# An antibody Fv against a bacterial cation transporter

## The starting design

The starting design was an antibody Fv directed at a bacterial cation transporter, of which the target sequence may represent one domain.

Target: MVFYRIKHHVPGRIKIEVPFIKGLSISALKELPPIPMPAGIKDVRPNPLTGSVVITYNHKDIDIVKYLEDIAFHLTTQNLMGTAGKIG

Starting design: VH: QVQLQQPGAELVKPGASVKMSCKASGYSFSFRPMTWVKQRPGQGLEWIGDILPLFGITNYNEKFKSKATLTVDTSSSTAYMQLRSLTSEDSAVYYCARPRLIFADPNDKGDYWGQGTSVTVSS VL: DIVLTQSPVSLAVSLGQRATISCRASESVYRSGINFMYWYQQKPGQAPKLLIYRASDLESGIPARFSGSGSRTDFTLTIHPVEADDVATYYCQQVFRGPRTFGGGTKLEIK

Modelled complex:
Amino acid sequence: MVFYRIKHHVPGRIKIEVPFIKGLSISALKELPPIPMPAGIKDVRPNPLTGSVVITYNHKDIDIVKYLEDIAFHLTTQNLMGTAGKIG
Amino acid sequence: QVQLQQPGAELVKPGASVKMSCKASGYSFSFRPMTWVKQRPGQGLEWIGDILPLFGITNYNEKFKSKATLTVDTSSSTAYMQLRSLTSEDSAVYYCARPRLIFADPNDKGDYWGQGTSVTVSS
Amino acid sequence: DIVLTQSPVSLAVSLGQRATISCRASESVYRSGINFMYWYQQKPGQAPKLLIYRASDLESGIPARFSGSGSRTDFTLTIHPVEADDVATYYCQQVFRGPRTFGGGTKLEIK
Repeated sequence: MVFYRIKHHVPGRIKIEVPFIKGLSISALKELPPIPMPAGIKDVRPNPLTGSVVITYNHKDIDIVKYLEDIAFHLTTQNLMGTAGKIG
Repeated sequence: QVQLQQPGAELVKPGASVKMSCKASGYSFSFRPMTWVKQRPGQGLEWIGDILPLFGITNYNEKFKSKATLTVDTSSSTAYMQLRSLTSEDSAVYYCARPRLIFADPNDKGDYWGQGTSVTVSS
Repeated sequence: DIVLTQSPVSLAVSLGQRATISCRASESVYRSGINFMYWYQQKPGQAPKLLIYRASDLESGIPARFSGSGSRTDFTLTIHPVEADDVATYYCQQVFRGPRTFGGGTKLEIK
């Protein structure tokens, strides 16, 4: 199981599949530890019914693919998202 | 207000198993990993492994993979570690901990440790 | 496994002086601006207590006389000025890759 998969990406908007959140309640989503939100990230919209997350961002300010890789590394090394040793 | 409560001592016989508890309170138990650490008398700290309670996902130090089993009961906010096939080398204090996250989140409440369970394996 | 080698094994420091404790990692623990290194203090009969995270960030409630420095493989914990309350054993720990290993410890005593 990988932490996330890119489903759709255009400059400024990326949709990823995050199996970890599928089936979580809204209250459970609020209990998740916060992730870093650097200045180039505009909005993060999780959908626990589908397990997807849509991120809108300023493509000139942030390399969104590298941001996602760094987040996945941090979450995996801290055992926060249930995917031991897999990034990717 | 975060607390991790461990029993103080366990006296066990060689070859037996012991299962010790770590009762958590004051934080969202399911969403933070629980870490287990061994310390023999007069010795340093050894990382045994951790468990994320939400799905029971574990990471083990290979040294302990045949010795220790980590589990949780989320309904009681309690983590467990079972040690099997006990020998004198297993006599130690065993800590549970909820570590500080590496992220730069100033609202993280820090790291918290139980007071440790002293396991004595006697012949 | 990433091996952490601490030096010295023990040291004695006069009150008010500087204590310097080294931790060397067998592999880099650095990624994207973060050093995945913690420093702990453990007093006899007590659980470890976090002092420093990310190699140099002081944990809330820890006195400013504790500081951490270094990067990638070479790290230092500095205590200045040393006070009587600092008698303890100090451990580094990397959290870059499993197993999340500790250094062997450095025992600080008052001379």

Numbering is sequential along each chain. Antibody residues are labelled heavy or light, and all others belong to the target.

The heavy chain lay over Phe20, the stretch from Ala28 to Pro34, and the loop containing Asn79 and Leu80. The light chain met the helical surface bearing Lys66, Asp70, Phe73 and Thr77. Each new design was made from, and compared with, the best one so far, called the parent. All structures and binding outcomes were computational predictions, and none was measured.

## The CDR3 loops and light CDR1

Light Arg100→Gly lowered predicted affinity. The arginine had hydrogen-bonded to the backbone of Thr77, and the variant had no reliable pose. Glycine lacks a side chain to donate that bond, which may explain the loss.

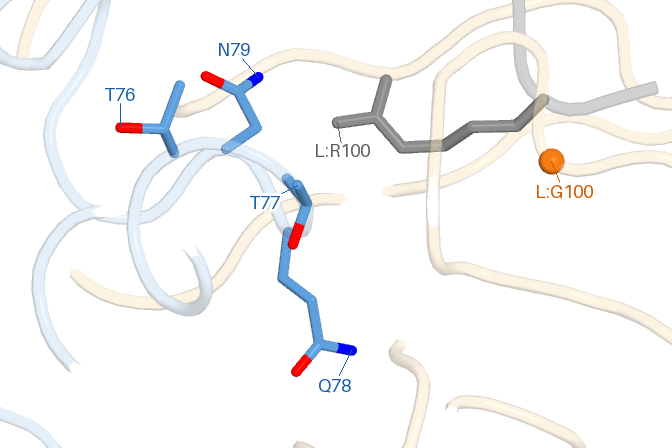
Light Arg100→Gly near Thr77 and Gln78, with the old side chain gray, the new one orange and target residues blue. Dashes in these pictures mark polar contacts in a single prediction; the text counts only contacts that most of the models share.

Heavy Leu101→His was predicted to bind far worse. The leucine had rested against Pro33 and Leu80, whereas the histidine design could not be placed with confidence. A polar ring probably suited these nonpolar neighbours poorly.

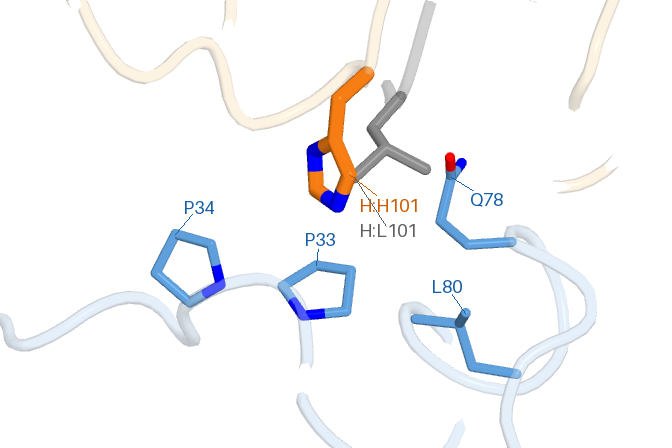
Heavy Leu101→His near Pro33 and Leu80.

Heavy Arg100→Lys left predicted affinity about the same. Both side chains only grazed Gln78, so exchanging one positive residue for another had little to disturb.

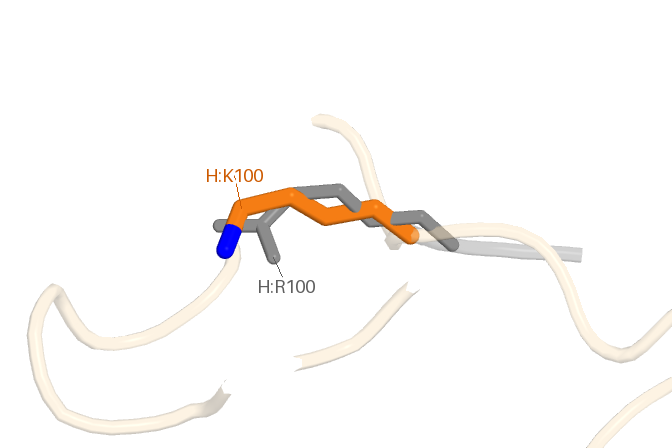
Heavy Arg100→Lys, with no target residue close enough to be drawn.

Light Arg31→His made binding far less likely, by the model. The arginine had formed a salt bridge with Asp70 and lain against Phe73. The variant's pose was uncertain, but the shorter, mostly uncharged histidine was unlikely to replace that bridge.

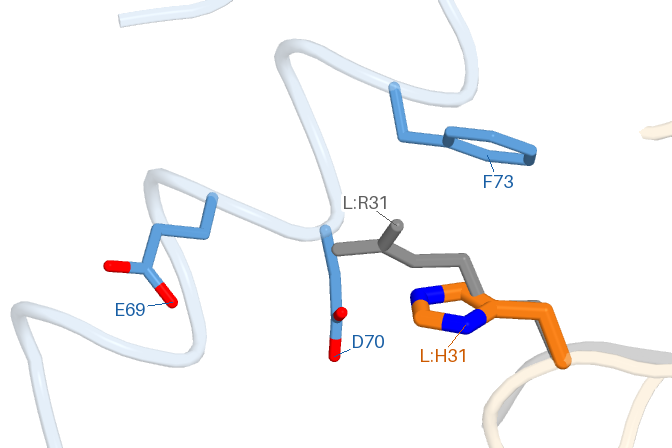
Light Arg31→His, laid onto the parent's pose, near Asp70 and Phe73.

Heavy Asp105→Trp made little difference to predicted binding. The aspartate had touched Pro34, and the tryptophan reached Pro33 as well. Aromatic rings often pair well with proline, but the wider contact brought no evident gain.

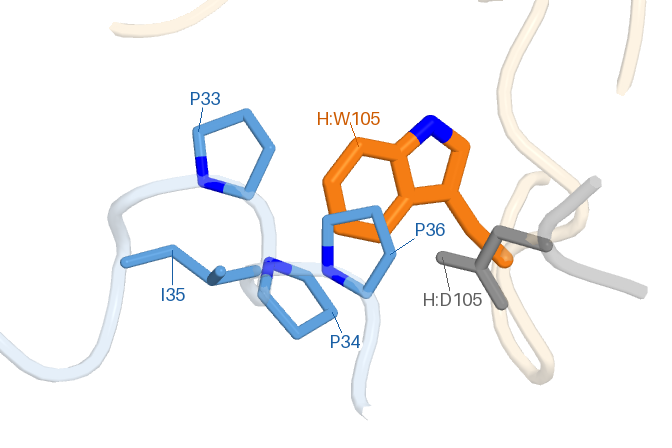
Heavy Asp105→Trp near Pro33 and Pro34.

## The heavy chain's nonpolar surface

Heavy Phe31→Met/Phe103→Met was predicted to bind worse. Heavy Met31 kept the contacts with Ala28 and Glu31 but lost Leu32. Heavy Met103 kept His74 and exchanged Leu75 and Leu80 for Pro36. Flexible chains had replaced flat rings at both sites, and this design alone could not show which mattered.

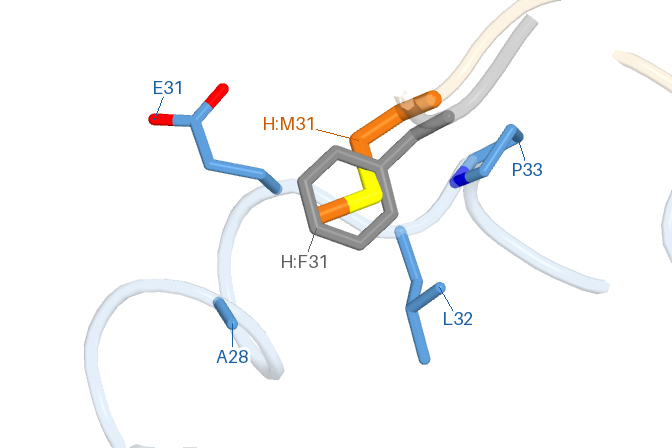
Heavy Phe31→Met near Ala28, Glu31 and Leu32.

With heavy Leu54→Asp, predicted affinity was much lower. The leucine had leaned on Phe20, and the variant yielded no trustworthy pose. Holding a negative charge against that nonpolar ring, partly away from water, was probably costly.

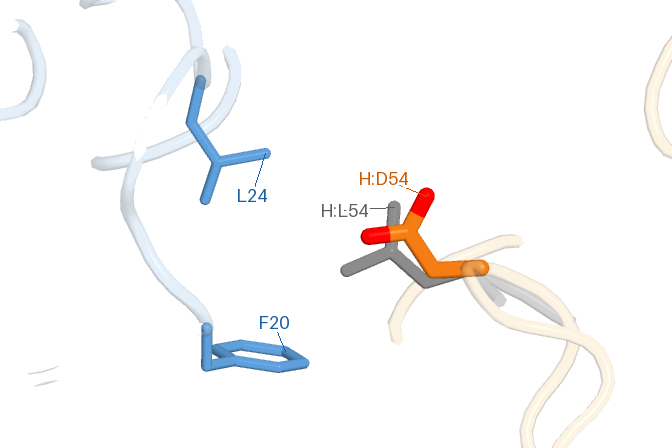
Heavy Leu54→Asp, laid onto the parent's pose, near Phe20 and Leu24.

Heavy Leu52→Tyr was predicted to bind about as well as the parent. Tyrosine met Asn79 and Leu80 just as leucine had, suggesting that the site had room for a ring but no need of one.

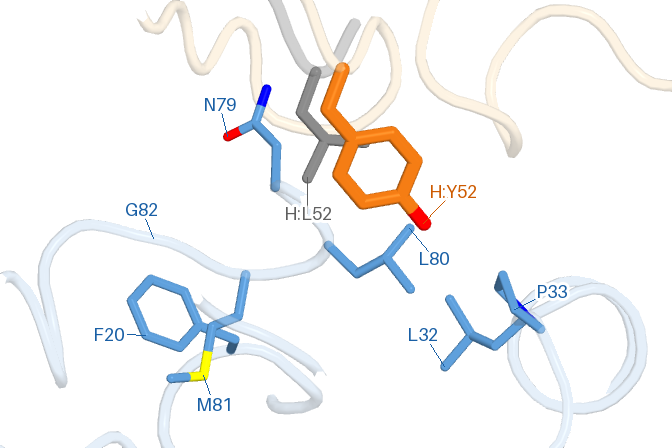
Heavy Leu52→Tyr near Asn79 and Leu80.

Heavy Phe103→Met alone left predicted affinity essentially unchanged. The methionine again retained His74 and traded Leu75 and Leu80 for Pro36. This tolerance pointed to heavy Phe31→Met, perhaps through its lost Leu32 contact, as the likelier cause of the earlier pair's decline.

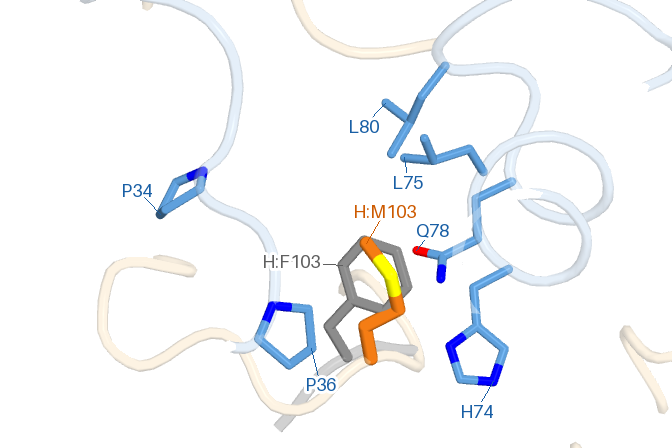
Heavy Phe103→Met near Pro36, His74, Leu75 and Leu80.

Heavy Ile102→Asn was less likely to bind, by the model. Both residues lay against Gln78 and formed a backbone hydrogen bond with it, so the contacts did not explain the drop. The branched, nonpolar isoleucine may have supported the loop's shape better.

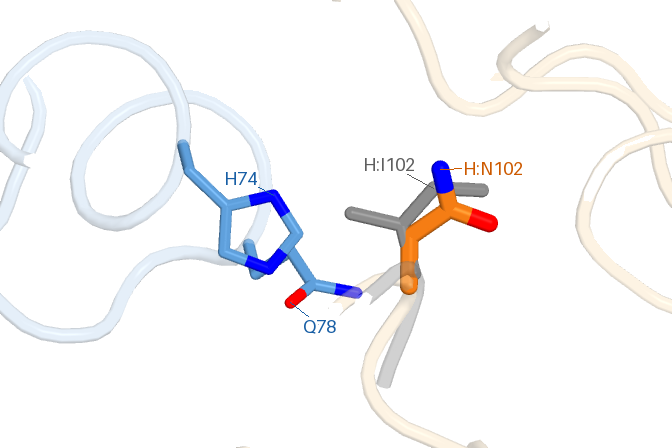
Heavy Ile102→Asn near His74 and Gln78.

## Heavy CDR2 beside Phe20

Heavy Leu54→His raised predicted affinity, and this design became the parent. Leucine had contacted Phe20, while histidine only brushed Leu24, which offered no clear explanation. Together with the aspartate result, this suggested that the site accepted a largely neutral polar ring much more readily than a negative charge.

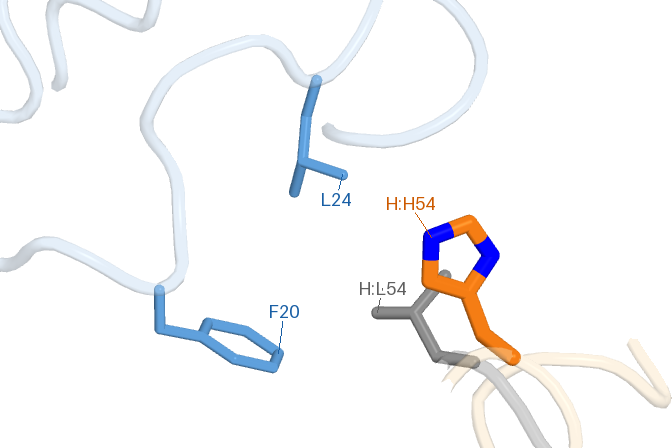
Heavy Leu54→His near Phe20 and Leu24.

Heavy Phe55→Lys was predicted to bind better and was carried forward alongside heavy His54. The phenylalanine had touched Phe20, but the lysine made no lasting target contact. Heavy Phe31 and heavy His54 now reached Phe20, while heavy Leu52 lost its contact with Asn79. Removing one ring may have let neighbouring rings settle against the target, with the lysine left in water.

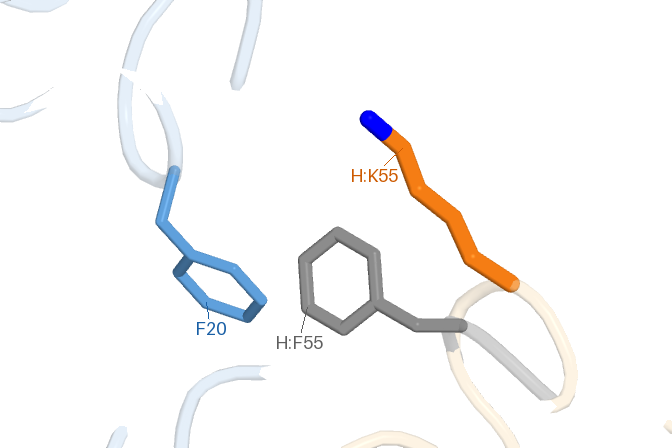
Heavy Phe55→Lys near Phe20.

## The light chain and the helical surface

Light Ser32→Pro gave lower predicted affinity. Serine had hydrogen-bonded to Lys66 and Asp70, whereas proline had no persistent contact. Proline has neither a hydroxyl nor a backbone NH, which plausibly accounted for the decline.

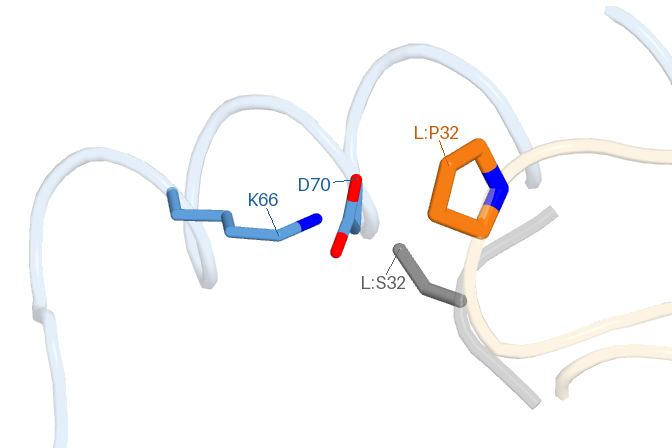
Light Ser32→Pro near Lys66 and Asp70.

Light Arg31→Thr was predicted to bind worse. Threonine preserved the contact with Phe73 but not the salt bridge to Asp70. As with histidine, the result suggested that this position needed arginine's reach and positive charge.

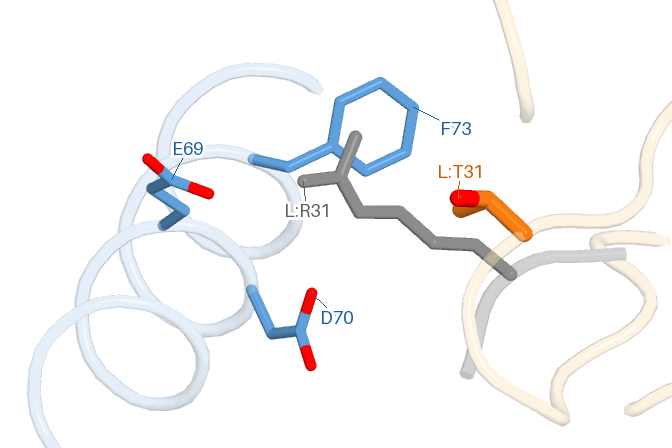
Light Arg31→Thr near Asp70 and Phe73.

Light Phe36→Tyr/Gly98→Leu was more likely to bind, by the model, and both changes joined the parent. Light Tyr36 kept the ring contact with Phe73 and added Gln78. Neither residue at light position 98 held a contact with the target. Elsewhere, a backbone hydrogen bond to Gln78 was lost from heavy Ile102 and gained by light Val95, and heavy Leu52 regained Asn79. Tyrosine's polar tip may have suited the glutamine, or leucine may have stiffened its loop, but neither change was tested alone.

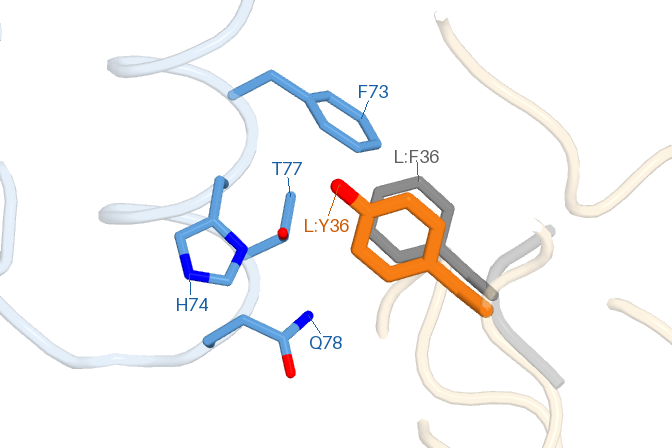
Light Phe36→Tyr near Phe73 and Gln78.

Light Val95→Ile had little effect on predicted affinity. The valine's backbone hydrogen bond to Gln78 disappeared, and the isoleucine scarcely reached Thr77. Heavy Ile102 recovered its own backbone bond to Gln78, possibly offsetting the loss.

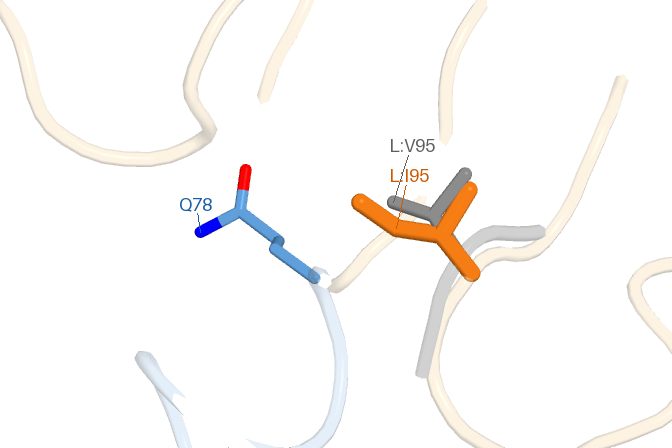
Light Val95→Ile near Gln78.

## Heavy CDR2 and the Asn79 loop

For heavy Gly56→Ile, predicted binding was comparable to the parent's. Neither residue engaged the target consistently, so the added bulk apparently found no partner. Heavy Leu52 lost a contact with Met81 at no evident cost.

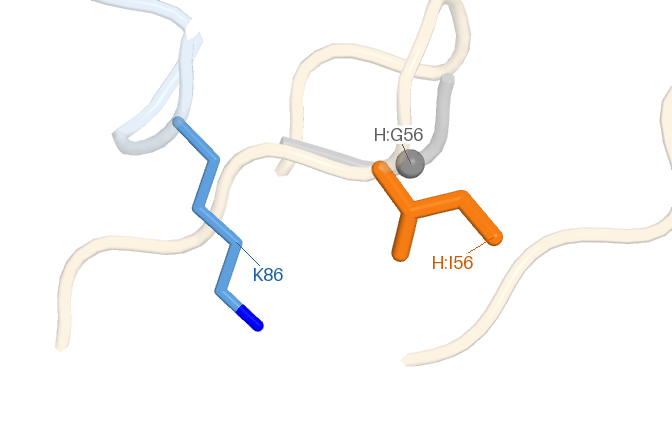
Heavy Gly56→Ile near Lys86.

Heavy Ile51→Thr/Ile57→Tyr left the modelled likelihood of binding about level. Heavy position 51 stayed at the fringe of Asn79. Heavy Tyr57 kept the Gly82 contact and the backbone hydrogen bond to Asn79, and also reached Phe20. A bond made through the backbone can survive a new side chain, which may explain the tolerance.

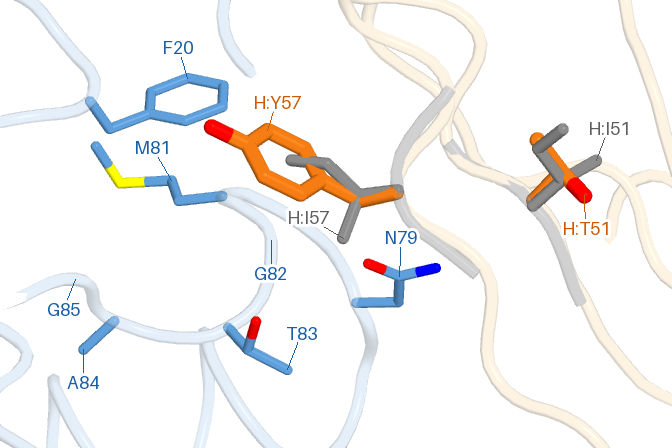
Heavy Ile51→Thr/Ile57→Tyr near Phe20, Asn79 and Gly82.

## The whole interface

The best design carried heavy Leu54→His/Phe55→Lys and light Phe36→Tyr/Gly98→Leu. Its predicted affinity was far higher than that of the starting design, and its interface was modelled with confidence.

Final design: VH: QVQLQQPGAELVKPGASVKMSCKASGYSFSFRPMTWVKQRPGQGLEWIGDILPHKGITNYNEKFKSKATLTVDTSSSTAYMQLRSLTSEDSAVYYCARPRLIFADPNDKGDYWGQGTSVTVSS VL: DIVLTQSPVSLAVSLGQRATISCRASESVYRSGINYMYWYQQKPGQAPKLLIYRASDLESGIPARFSGSGSRTDFTLTIHPVEADDVATYYCQQVFRLPRTFGGGTKLEIK

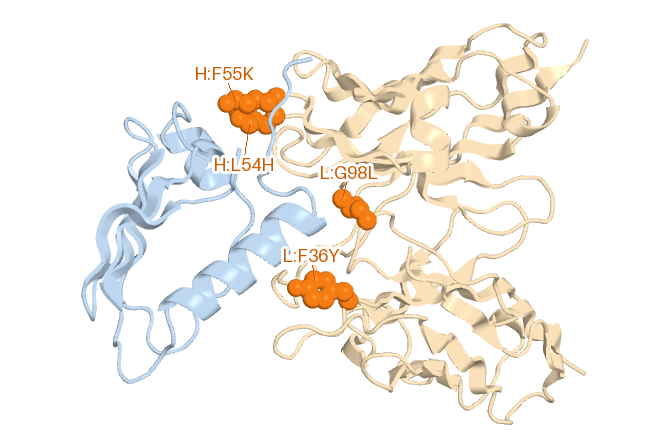
The final complex, with the target pale blue, the antibody pale orange and side chains that differ from the start shown as orange spheres.

On the helical surface, the predictions favored well-placed polar groups: light Arg31 for the salt bridge to Asp70, light Ser32 for Lys66 and Asp70, and light Arg100 for the Thr77 backbone. The rings of light Tyr36 and light Phe96 covered Phe73, with the tyrosine favored only as part of a pair with light Leu98.

On the heavy chain, they favored nonpolar side chains at Leu101, against target Leu80, and at Ile102, against target His74. A ring appeared preferable at heavy Phe31, which spanned the patch from Phe20 to Leu32. Beside Phe20, heavy His54 with heavy Lys55 was preferred to the original hydrophobic pair. Heavy Ser28 hydrogen-bonded to Glu31 and heavy Asp50 to Asn79, though neither was varied.

The changes to avoid, by the model, were those that removed the light chain's salt bridge or side-chain hydrogen bonds, made heavy position 101 or 102 polar, or put a negative charge at heavy position 54. Extra bulk at heavy positions 52, 56 and 105 was tolerated but brought no predicted gain.